Interviewer: We start from a 90-residue minibinder against a bacterial MaoC-like domain-containing protein.

Target: MKKRYFEDLREGEQLICEPVAMTREAIIEFGRQFDPQPFHIDDGAAKASLFGGLVASSLHTLSACTRAVVEAQGNVAILSGVGMHAVKMFNPVRPGDILTVNARWTELRKSRSKPDRGFASILCKVVNQRNEPVIEYGYRYLVTCRNFS

Starting design: SYAPLDGFIEFYSNVYPVDLEKHRAAARELYRETLRNAAEYRKASMREVKERVAEVMEKVAERHPDVSERELRILRSLARSFIFHVRLNP

The predicted pose of the binder on its target:
Amino acid sequence: MKKRYFEDLREGEQLICEPVAMTREAIIEFGRQFDPQPFHIDDGAAKASLFGGLVASSLHTLSACTRAVVEAQGNVAILSGVGMHAVKMFNPVRPGDILTVNARWTELRKSRSKPDRGFASILCKVVNQRNEPVIEYGYRYLVTCRNFS
Amino acid sequence: SYAPLDGFIEFYSNVYPVDLEKHRAAARELYRETLRNAAEYRKASMREVKERVAEVMEKVAERHPDVSERELRILRSLARSFIFHVRLNP
Repeated sequence: MKKRYFEDLREGEQLICEPVAMTREAIIEFGRQFDPQPFHIDDGAAKASLFGGLVASSLHTLSACTRAVVEAQGNVAILSGVGMHAVKMFNPVRPGDILTVNARWTELRKSRSKPDRGFASILCKVVNQRNEPVIEYGYRYLVTCRNFS
Repeated sequence: SYAPLDGFIEFYSNVYPVDLEKHRAAARELYRETLRNAAEYRKASMREVKERVAEVMEKVAERHPDVSERELRILRSLARSFIFHVRLNP
């Protein structure tokens, strides 16, 4: 295990993420806990909705995909998350979908006021097993520099 | 049927800039292993899946020395997708 500092990151570097399985049970459980819209929880309500069937909360999709991204990052010297940006939703996530996150380091910039850290964004483009776009989002981190100068 | 294999190879080739068709024999071996052990994979915890995939990937690496370290990591991810496929489509 080798710690990666800000200087070890490269713009355009693609992470290799494990797939995300979106099971029916997980979709319903997340919905009940965190986003209890009827079409995330109840098959009847979902069938009657514009979705025509059960769909995952977008918050669930974001959370599950972010787990895959964090696991793929490895031992990066992250100080904190700074924010999420540019969230775009495309196709809904349904029970049985398998998602792959196409994640790349972007927008690497040393802090102007603090020489011991830099900002690093990850741009995430998520597709399902049918190659349909699902969600895109950016997540920005504050990362420790190995050397101060 | 190997239609899921073809679909996943196309899927991963769209995500990663590698020619996975070049390594179709390794991917097919992973898919066959998943099918042979589908019942076990359906019962396994995620920890058990990770451990079994690691063992399978060691054997695949030995049989396919032309596959780079990065390509092996991509194939490992693909193998997990095969396992999710059989768990979700019993």

How does it sit?

Designer: Binder helix 1 lies against target Gln14, Ile16 and the strand around Thr100. Helix 4 follows the target from Ile16 past Glu18 and Pro19 to Ile98. These structures and all the effects of substitutions are computed, not measured in experiments.

Interviewer: What does Arg80Leu do in helix 4?

Designer: Arg80 rests on target Glu18 and Pro19, forming a salt bridge with the glutamate. Replacing it is predicted to be helpful, and this becomes the working design. Leucine touches both residues, while binder Lys50 picks up a bridge to Glu18. A compact hydrophobic side chain probably suits the proline ring better.

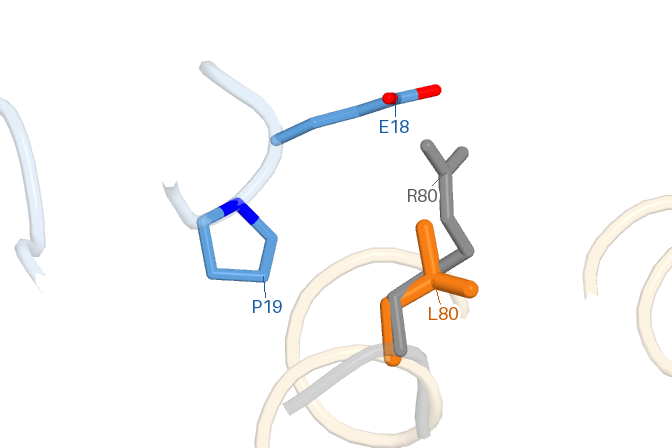
Arg80Leu, with the old side chain gray, the new one orange, and target Glu18 and Pro19 blue. Only one of the repeated predictions is pictured each time, with dashes for its possible hydrogen bonds; the discussion ignores those that don't recur across predictions.

Interviewer: And Lys50His, in helix 3?

Designer: Lys50 makes that bridge to target Glu18. The substitution is predicted to be harmless but no gain, so lysine stays. Histidine hydrogen-bonds to Glu18, which may compensate.

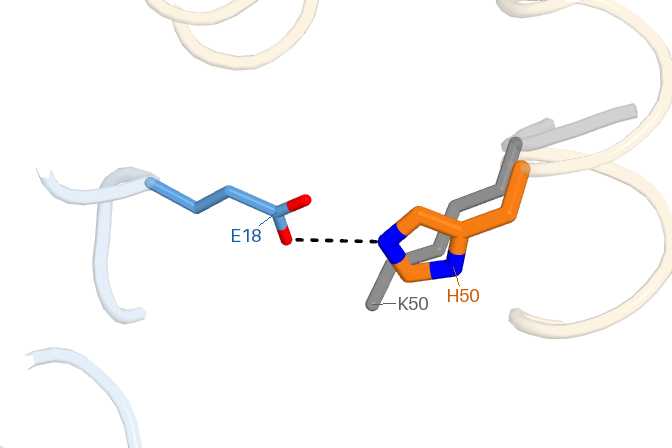
Lys50His beside target Glu18.

Interviewer: What about Tyr16Asn, in helix 1?

Designer: Tyr16 lies against target Gln14 and Ile16 and hydrogen-bonds to the Cys17 backbone. Asparagine is predicted to be very harmful. It makes only a hydrogen bond to Gln14, and seems too short to replace the ring's packing or reach Cys17.

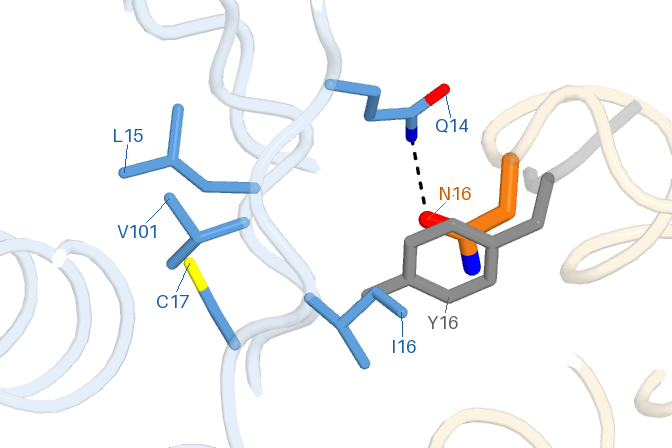
Tyr16Asn with target Gln14, Ile16 and Cys17.

Interviewer: How does Tyr16Met fare?

Designer: It replaces the same tyrosine, and it too is predicted to be very harmful. No reliable binding arrangement emerges. Methionine is hydrophobic but lacks both ring and hydroxyl, so hydrophobicity alone appears insufficient. Tyr16 stays.

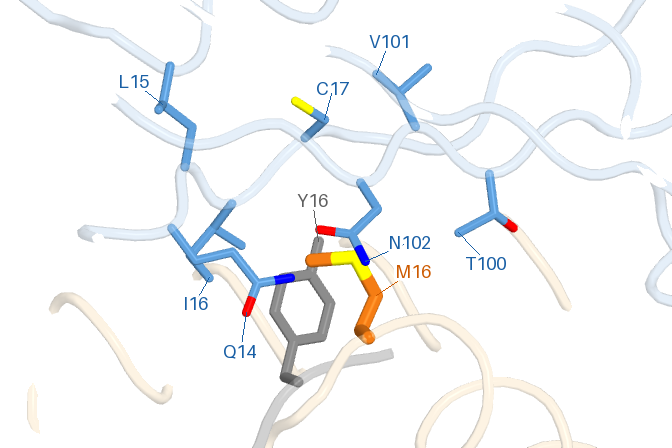
Tyr16Met with target Gln14, Ile16, Cys17 and Thr100.

Interviewer: What happens with Leu80Tyr?

Designer: Leu80 covers target Glu18 and Pro19. The prediction for tyrosine is strongly harmful, and the binder's placement becomes uncertain. A rigid ring may not fit where leucine or flexible arginine can.

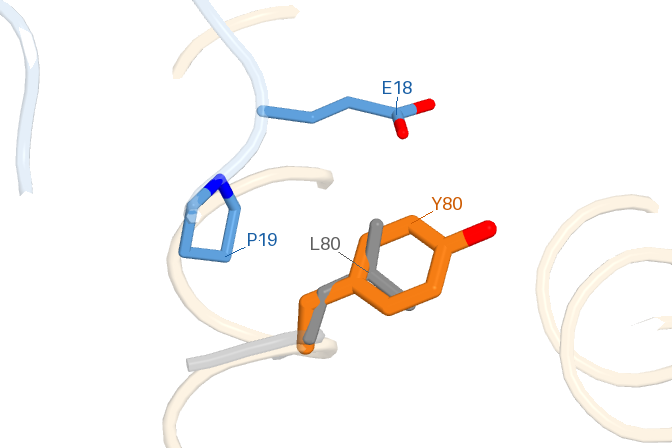
Leu80Tyr laid onto the earlier pose, beside target Glu18 and Pro19.

Interviewer: And Leu80Asp?

Designer: Against the same leucine, aspartate is also predicted to be very harmful, with no dependable pose. It would put a negative charge beside target Glu18 and offer Pro19 little nonpolar surface, a plausible double penalty. Leu80 remains.

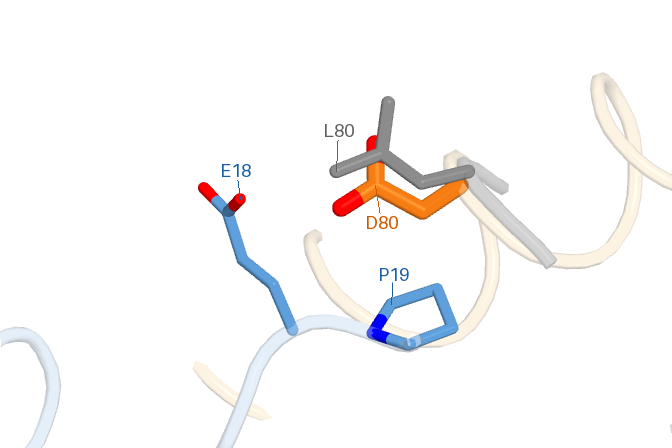
Leu80Asp laid onto the earlier pose, beside target Glu18 and Pro19.

Interviewer: What does Phe11Ile do in helix 1?

Designer: In the working design, Phe11 touches target Thr100 and Asn131. Isoleucine is predicted to be helpful and is carried forward. It keeps both contacts and adds target Gln129. Binder Phe8 now reaches Ile98 and Gln129, and binder Tyr12 replaces Val15 against Thr100. The smaller side chain may let its neighbours settle closer.

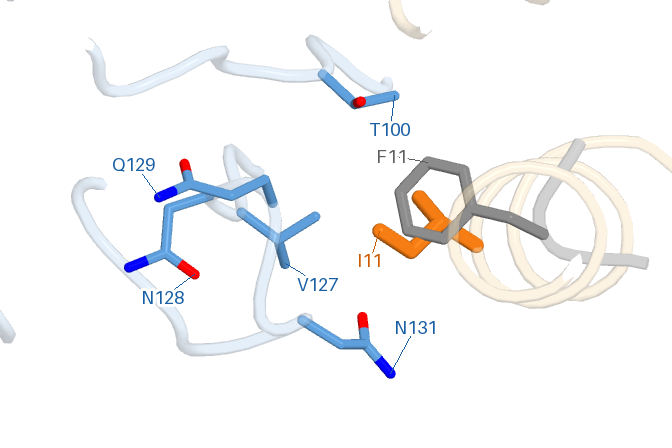
Phe11Ile with target Thr100, Gln129 and Asn131.

Interviewer: How about Ser81Phe, in helix 4?

Designer: Ser81 sits against target Pro19. This substitution is predicted to be very harmful, so serine stays. Phenylalanine meets target Ile98 instead, the binder shifts, and its Ser77 and Asn89 lose hydrogen bonds to the target backbone at Cys17 and Gly96. The original pose probably has no room for the ring.

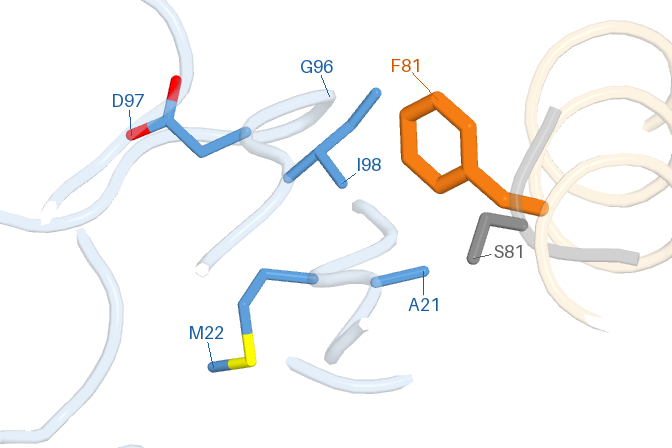
Ser81Phe near target Ala21, Gly96 and Ile98, with the old binder laid onto the new pose.

Interviewer: And Leu80Val?

Designer: Leucine spans target Glu18 and Pro19, and shortening it is predicted to be harmless, without benefit. Valine touches only Pro19, while binder Lys50 still meets Glu18 but loses its salt bridge. Aliphatic contact with the proline may be what counts. The working design keeps leucine.

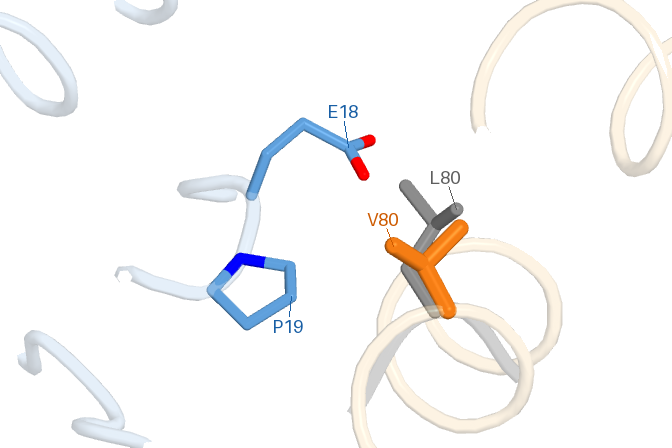
Leu80Val beside target Glu18 and Pro19.

Interviewer: What about Phe84Leu, a turn further along?

Designer: Phe84 lies over target Pro19 and Ala21. The predicted effect is neutral, and phenylalanine stays. Leucine covers the same pair, suggesting that aromaticity is unnecessary here.

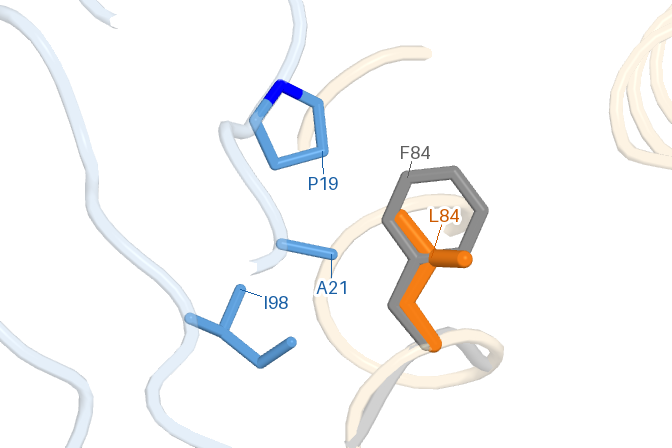
Phe84Leu with target Pro19, Ala21 and Ile98.

Interviewer: What does Pro17Glu do, in the loop after helix 1?

Designer: Pro17 only grazes target Gln14. Glutamate is predicted to be helpful and joins the working design. It forms a salt bridge with target Arg104, while binder Arg70 trades packing against Ile16 for a hydrogen bond to Gln14. The new charge pair likely explains the gain.

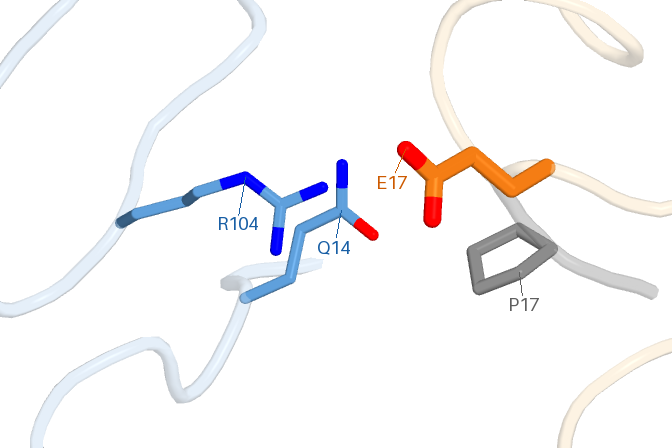
Pro17Glu with target Gln14 and Arg104.

Interviewer: And Ile74Glu, in helix 4?

Designer: Ile74 presses against target Ile16. Here glutamate is predicted to be very harmful, leaving no trustworthy pose, and is dropped. Placing a charge against a nonpolar side chain probably costs both packing and hydration.

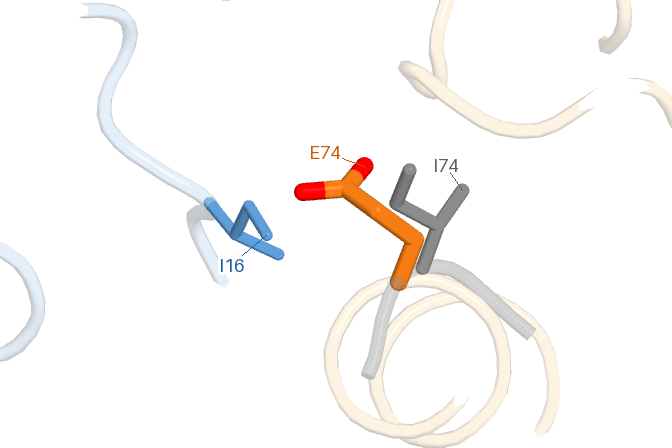
Ile74Glu laid onto the earlier pose, beside target Ile16.

Interviewer: How does Phe84Tyr fare?

Designer: The existing ring contacts target Pro19 and Ala21. Adding a hydroxyl is predicted to be harmless but no improvement, so Phe84 remains. Tyrosine keeps both contacts, and its hydroxyl apparently adds little.

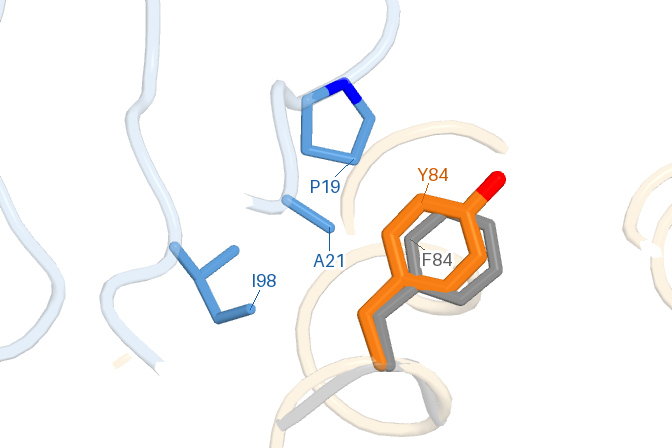
Phe84Tyr with target Pro19, Ala21 and Ile98.

Interviewer: And Phe8Tyr, in helix 1?

Designer: Phe8 leans on target Ile98 and Gln129. The prediction is again neutral, leaving the working design unchanged. Tyrosine meets the same residues, presumably through the ring that both side chains share.

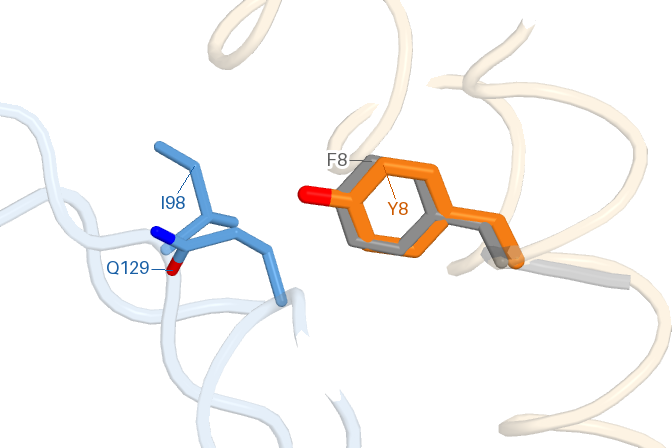
Phe8Tyr with target Ile98 and Gln129.

Interviewer: What happens with Ile74Phe?

Designer: Ile74 still rests on target Ile16. Phenylalanine is predicted to be very harmful and is not kept. It hardly reaches Ile16, and binder Arg70 returns to that residue, losing its hydrogen bond to Gln14. Shape seems to matter here as well as hydrophobicity.

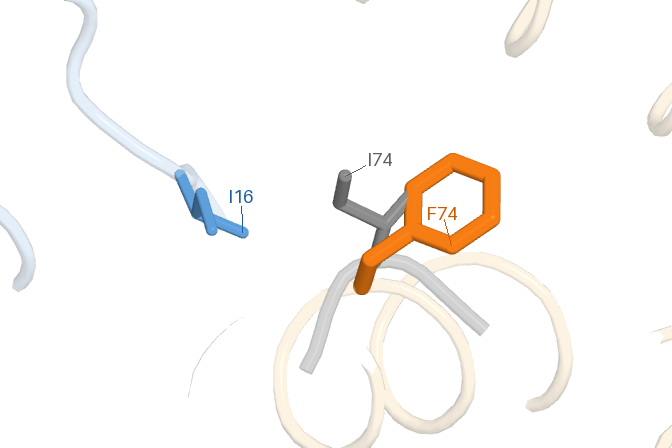
Ile74Phe beside target Ile16.

Interviewer: What about Arg32Leu, in helix 2?

Designer: Arg32 has no persistent contact with the target. The substitution is predicted to be helpful and is kept. Leucine has none either, but binder Val15 regains target Thr100, and binder Phe84 adds Val20 and Ile98, while binder Lys50, Ser81 and His85 lose some packing. The effect may be indirect, and the contacts do not explain it.

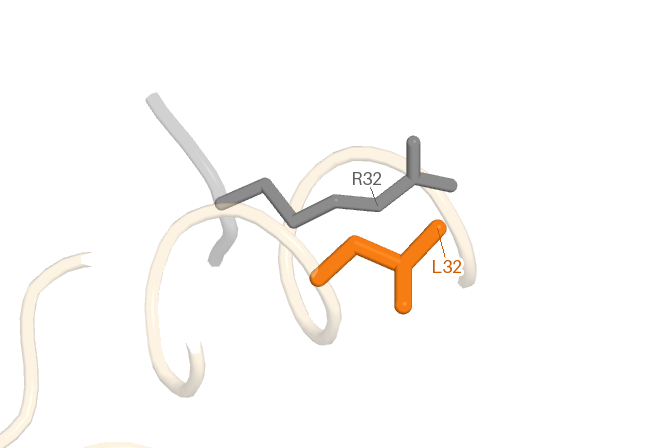
Arg32Leu, with the old binder laid onto the new pose and no target residue close enough to show.

Interviewer: Which design comes out best overall?

Designer: The one carrying Phe11Ile/Pro17Glu/Arg32Leu/Arg80Leu. It is predicted to be far better than the start, with a confidently modelled interface.

Its sequence: SYAPLDGFIEIYSNVYEVDLEKHRAAARELYLETLRNAAEYRKASMREVKERVAEVMEKVAERHPDVSERELRILRSLALSFIFHVRLNP

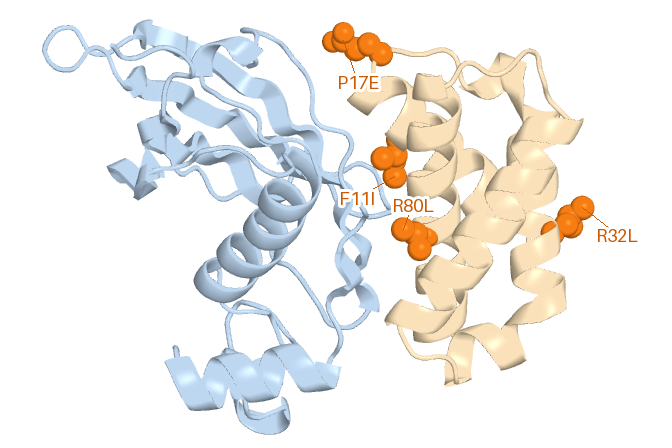
The final complex, with the target pale blue, the binder pale orange and the side chains that differ from the start as orange spheres.

Interviewer: What does this target want from a binder?

Designer: The predictions favor close packing around target Ile16 and Pro19. On the binder, that means Tyr16 with its hydrogen bond to the target backbone, isoleucine at 74, leucine or valine at 80, and a small residue at 81. They also favor Ile11 against target Thr100, Glu17 paired with target Arg104, and Leu32 away from the interface.

Other binder positions look more tolerant: 8 accepts phenylalanine or tyrosine, 84 either of those or leucine, and 50 lysine or histidine. The predictions argue against replacing Tyr16 with asparagine or methionine, placing acidic residues at 74 or 80, and introducing aromatic rings at 74, 80 or 81.